Our target is a DUF2635 domain-containing protein from Alphaproteobacteria, possibly just one domain of the full chain. Its site combines exposed loops with a short helical stretch, and our binder is a helical minibinder of 94 residues.

Target sequence: MTRLYVKPAEGRTLRDPERGYEAVLPSGKHVPRTNYWLRRIKHGDAIEAKPPKPEKPAKATSAKKED

Starting binder: QNPVERFAERNRREIREMVRALRRETGVSPRIIREAVVHGTLASELMRRGMGLSAETDRIAEEAQRIFNENPELADAYARAVRRIEARRARRRQ

Folding the sequences together gives this model.
Amino acid sequence: MTRLYVKPAEGRTLRDPERGYEAVLPSGKHVPRTNYWLRRIKHGDAIEAKPPKPEKPAKATSAKKED
Amino acid sequence: QNPVERFAERNRREIREMVRALRRETGVSPRIIREAVVHGTLASELMRRGMGLSAETDRIAEEAQRIFNENPELADAYARAVRRIEARRARRRQ
């Protein structure tokens, strides 16, 4: 399963077709490796990045809001 | 007949309803809204079906992207409408 982690490039709006073209937050998100997303990187709307580490890994299992 | 025209024909009522709602919310011309809705909704379906490496899917997704970039208020309204649909689908899966 191929995937990318992308963030909007500085000063650019990056939108997700599978989420109603909703803008991607500056923190980024995982997206599938499709022609759409690869072109966003090629055209400078998106940068490929490393995912951020979990904010509180030691507490995540007990502090989760959802089941 | 191309896949965009076929999709639009098969989903005429749903598209018309969304176009009317988005026109009232944004004031964007109904022709612009229709093109965005048809292309954006079809692109989303194709990508969810694993067709995201097809040149056809790419062209459809890019057309919707262009329209939404040119009409950011339409993009915002469309995203809200899609989010409501996704929330309804999530409730049905519980």

The target's loops offer R15, P17, E18, G20, Y21, E22, R33 and T34, and its helix adds N35, Y36, R39 and R40. At the start, the binder's second helix lies against P17 and E18, its third covers the tyrosines and pairs acids with R39 and R40, and its fourth meets G20 and E22. Every structure here is computed, and each change in binding is a prediction model's assessment of the interface, never a measurement. Mutations always refer to the binder.

We begin with A79P, in the fourth helix, and it ranks higher than the start. Proline rests against the target's E22 just as alanine did, so the contacts offer no clear explanation, though the ring may stiffen the local backbone. This becomes the running best.

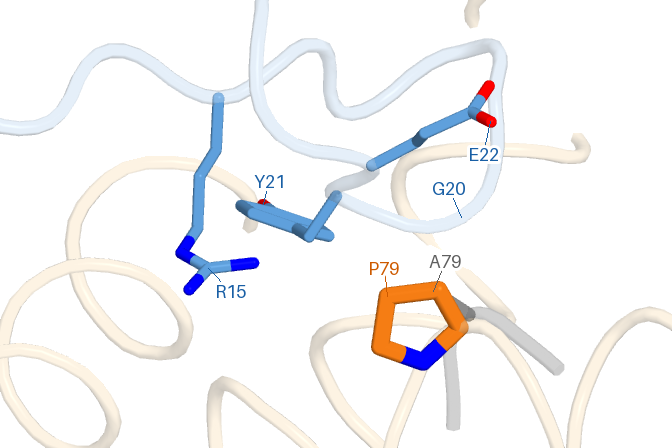
A79P near target R15, G20, Y21 and E22, with the old side chain gray, the new one orange and target residues blue. Only one of the repeated predictions is pictured each time, with dashes for its possible hydrogen bonds; some don't hold up in repeat predictions, and the text doesn't count them.

Step two is G52D/E62T. Predicted affinity decreases sharply, and the model cannot place the binder with confidence. Loop residue G52 only grazed the target's T34 and N35, while E62, in the third helix, formed salt bridges with its R39 and R40. Either a less flexible loop or the missing charge could be responsible.

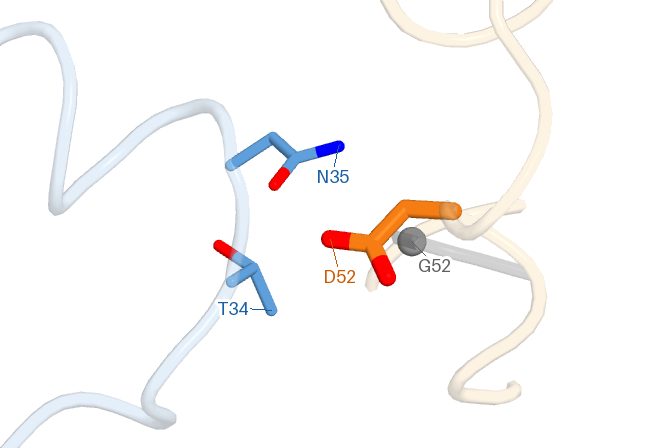
G52D, laid onto the earlier pose, beside target T34 and N35.

S44F/R83N comes out far behind in the prediction, again without a reliable pose. S44, in the second helix, hydrogen-bonded to the backbone of the target's P17, and R83, in the fourth, paired with its E22. Phenylalanine has no hydroxyl and asparagine no charge, but we cannot separate their effects.

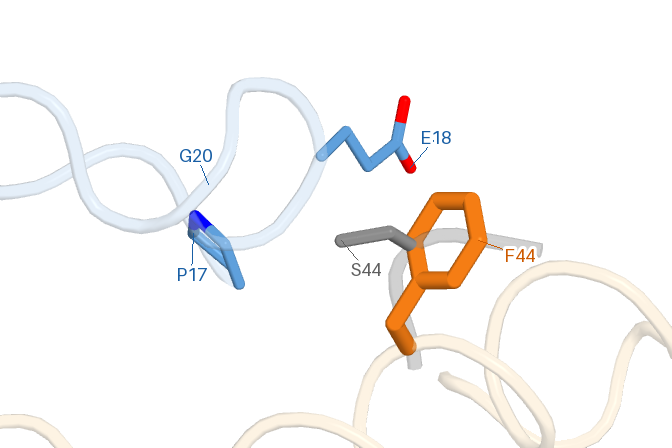
S44F with target P17, E18 and G20.

Now N69D, in the third helix, which ranks much higher. Neither side chain holds a steady contact with the target. Nearby, the binder's Q65 takes over from A61 in packing against the target's Y36. That hardly explains so large a gain; perhaps extra negative charge suits this arginine-rich site. We carry D69 forward with P79.

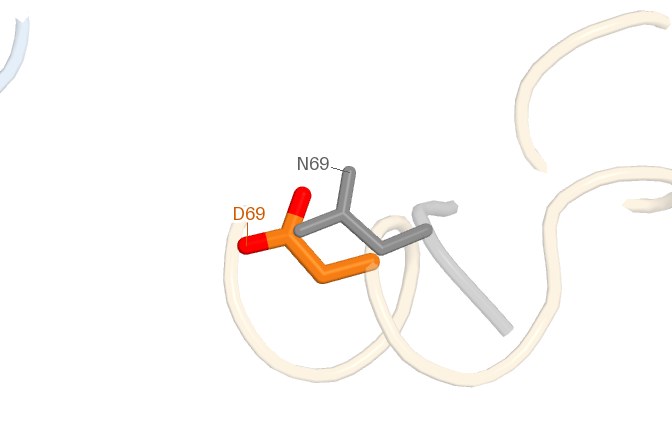
N69D, with no target residue close enough to draw.

L53S/Q65E is inferior to that running best by the score. In the loop, serine gives up most of leucine's contact with the target's T34. In the third helix, E65 keeps glutamine's hydrogen bond to the target's Y36 but stops packing on it. Both E65 and D69 form salt bridges with the target's R15, which loses its hydrogen bond to the backbone of binder A75.

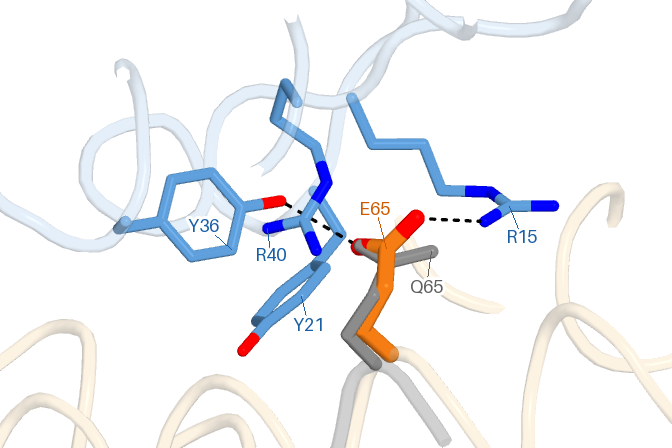
Q65E among target R15, Y21, Y36 and R40.

With S44G alone, predicted affinity decreases. Glycine cannot make serine's hydrogen bond to the target's P17 backbone, and the binder's A75 lets go of R15 despite new contacts elsewhere. The hydroxyl probably helps seat the helix, although glycine may also loosen it.

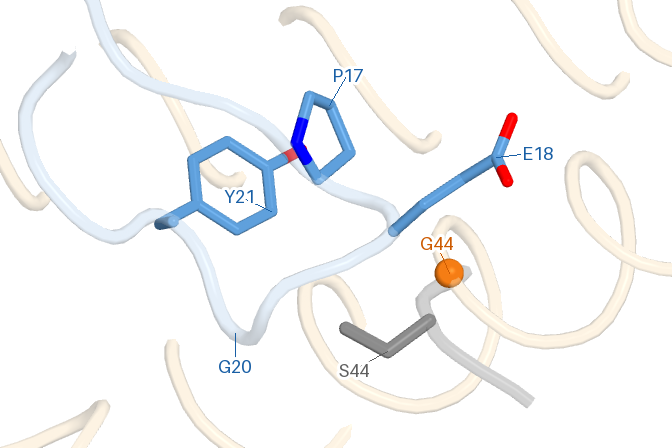
S44G near target P17, E18, G20 and Y21.

Step seven, L53S/D76A, ranks far lower. This time S53 trades the target's T34 for packing and a backbone hydrogen bond at N35. In the fourth helix, alanine removes D76's salt bridge to the target's R15, and the neighboring A75 bond goes too. Losing that hold is a plausible cause, though the pair leaves it unproven.

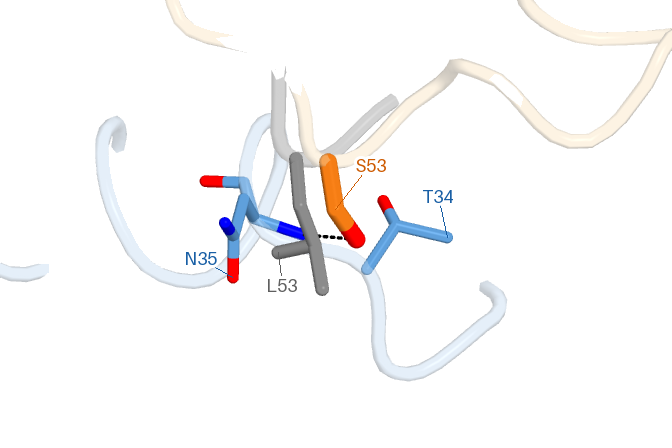
L53S beside target T34 and N35, with the old binder laid onto the new pose.

D58V, in the third helix, comes out behind in the prediction. Aspartate made a salt bridge with the target's R39 and a hydrogen bond to its Y36 backbone. Valine instead packs against N35 and Y36, while the binder's Q65 loses Y36. In this setting, the new packing apparently fails to repay the polar contacts.

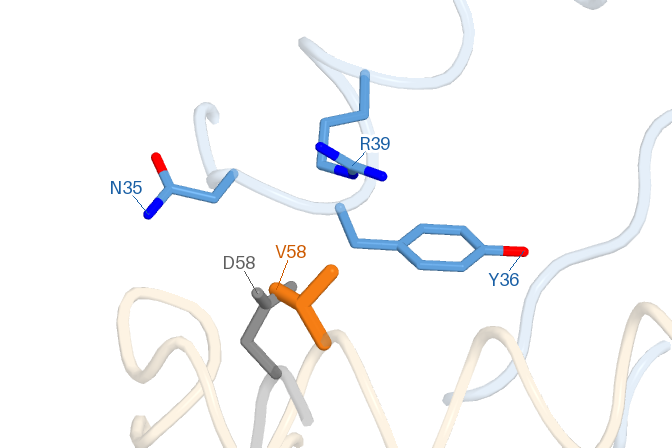
D58V facing target N35, Y36 and R39.

Next is Q65E by itself, and predicted affinity decreases steeply. As before, E65 and D69 pair with the target's R15, the A75 bond disappears, and position 65 stops packing on Y36. The added acid may draw R15 away from a better arrangement, so more salt bridges need not mean a better interface.

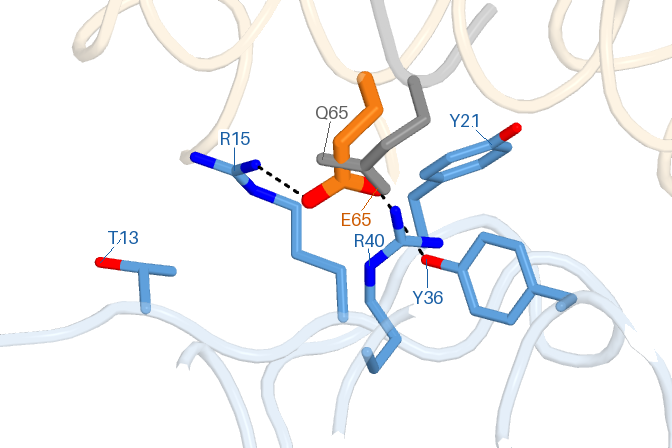
Q65E with target T13, R15, Y21, Y36 and R40.

A61V/D76N ranks lower. In the third helix, valine keeps alanine's backbone bond to the target's Y21 and adds packing on P17 and Y36. Neutral N76 loses the salt bridge to R15, which again pairs with binder D69 and leaves A75. That repeats a pattern, but valine may share the cost.

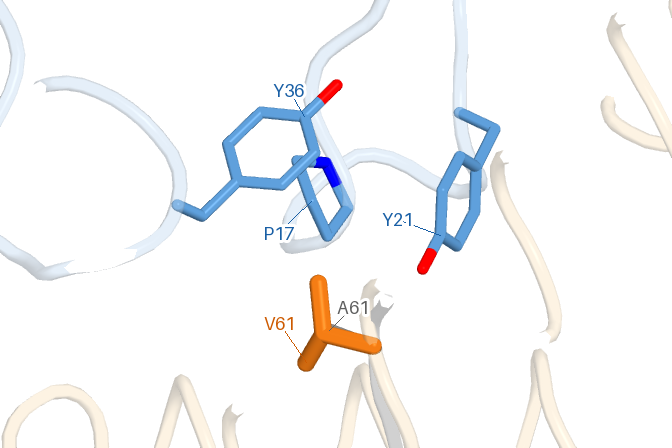
A61V among target P17, Y21 and Y36.

By the score, V37A/L53S is inferior to the running best. Position 37, in the second helix, has no lasting target contact with either residue. S53 only brushes the target's T34 and gains nothing in exchange. The loss could come from there or from altered packing within the binder.

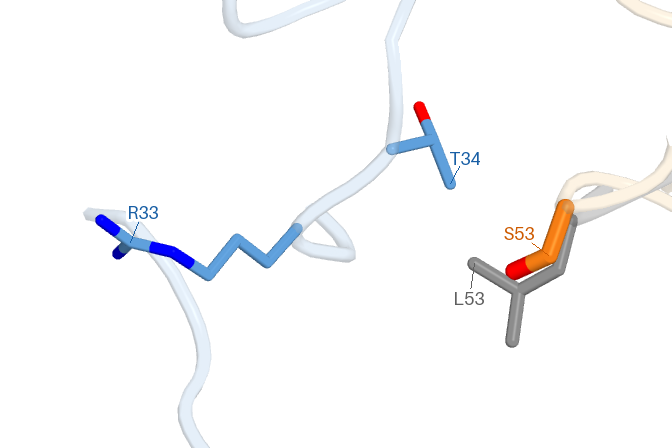
L53S near target R33 and T34.

V82L, in the fourth helix, comes out well behind in the prediction. Valine sat against the target's G20, and the longer leucine scarcely reaches it. Glycine exposes bare backbone, which a compact, branched side chain seems to fit better.

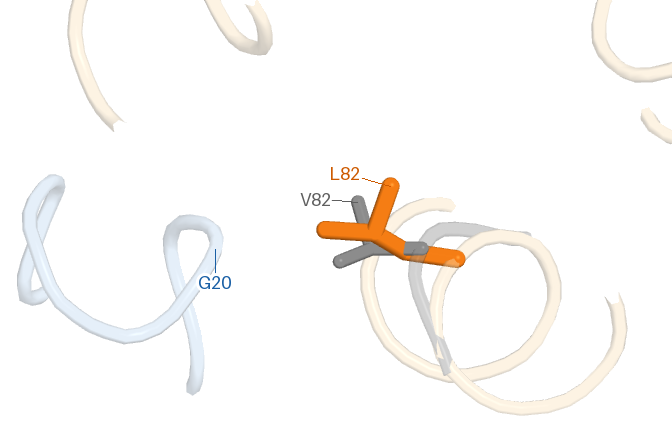
V82L opposite target G20.

For G40M/P79S, predicted affinity decreases greatly. Methionine, in the second helix, presses on the target's Y21, which glycine hardly reached, while the binder's A61 and A64 lose their contacts with that tyrosine. S79 exchanges proline's packing on E22 for a hydrogen bond to the G20 backbone. Crowding at Y21 is one possibility, and losing the proline is another.

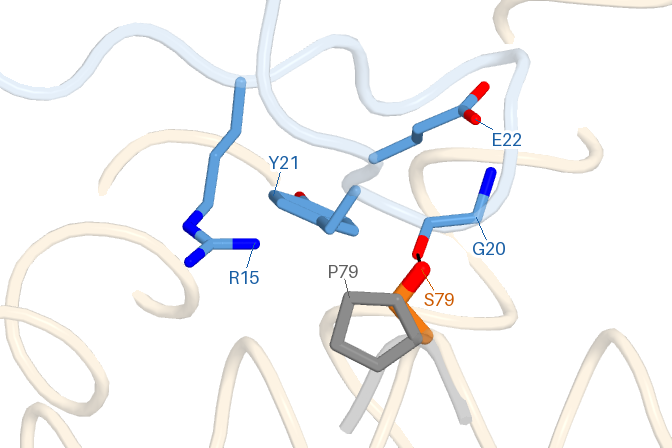
P79S with target R15, G20, Y21 and E22.

L53N/F68L ranks much lower. Asparagine still lies against the target's T34, and leucine, in the third helix, still meets Y21, while binder Q65 shifts its packing from Y36 to Y21. These contacts explain little, although leucine cannot reproduce an aromatic ring's fit against tyrosine.

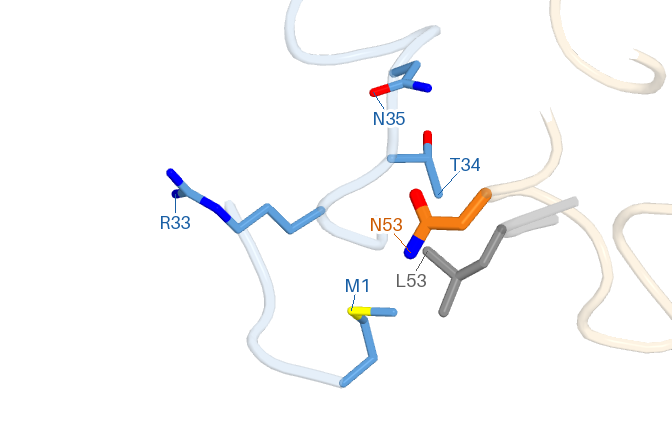
L53N near target M1, R33, T34 and N35.

A43V/Y78F is far inferior by the score, and no dependable pose emerges. A43, in the second helix, sat at the edge of the target's Y21, and Y78, in the fourth, covered G20 and Y21. Added bulk or the missing hydroxyl might upset this patch.

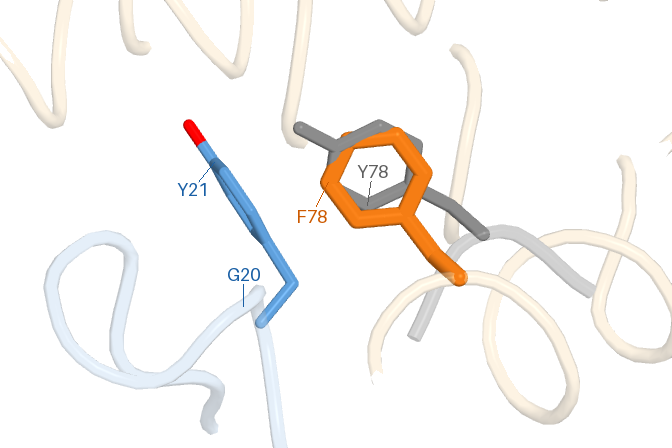
Y78F beside target G20 and Y21.

Step sixteen is L53S/D58V, and it comes out ahead in the prediction. S53 leaves the target's T34 to pack on N35 and hydrogen-bond with it, through the backbone of each residue. V58 gives up aspartate's polar contacts and packs on N35, Y36 and R39. The binder's M47, G52 and A61 all gain contacts with Y36, while Q65 releases it.

D58V alone ranked lower, as did every earlier pair containing L53S. The two therefore seem to cooperate, perhaps because the smaller serine lets the loop settle against the target's helix while valine packs alongside. We keep both.

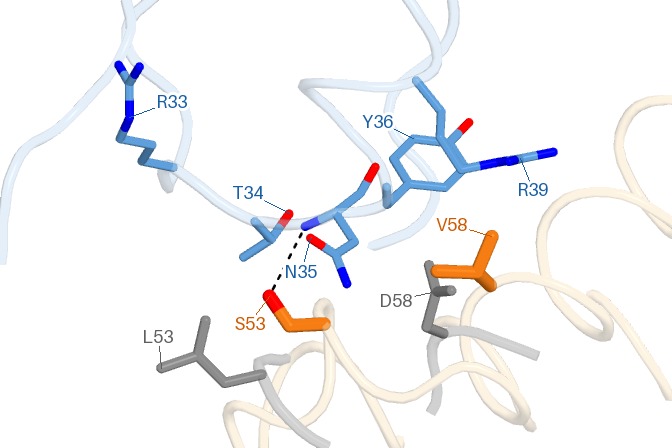
D58V and L53S against target R33, T34, N35, Y36 and R39.

The best design overall carries L53S/D58V/N69D/A79P. It ranks far higher than the start, with a confidently predicted interface.

Final binder: QNPVERFAERNRREIREMVRALRRETGVSPRIIREAVVHGTLASELMRRGMGSSAETVRIAEEAQRIFDENPELADAYPRAVRRIEARRARRRQ

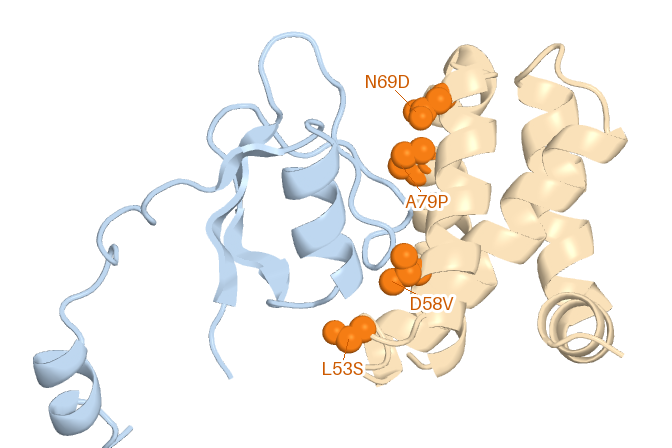
The whole final complex, with the target pale blue, the binder pale orange and side chains that differ from the start as orange spheres.

So what does this target want? Along its loops, the predictions favor a small hydrogen-bonding serine at binder position 44 for the P17 backbone, compact valine at 82 against G20, and proline over alanine at 79 beside E22. At the target's helix, they favor serine at 53 together with valine at 58, against N35, Y36 and R39. They also favor aspartate at 69, although it makes no steady contact.

Other preferences are less certain, because those positions changed only in pairs. The best design keeps aromatics at 68 and 78 and small residues at 40, 43 and 61 around the target's Y21, and glycine at 52 in the loop. Its charges are matched too: D76 with the target's R15, E62 with R39 and R40, and R83 with E22.

The predictions argue against an acid at 65, leucine at 82, glycine at 44, and valine at 58 without its serine partner. Every variant seen to lose the bond between the target's R15 and the binder's A75 backbone also ranks lower, so that arrangement looks worth preserving.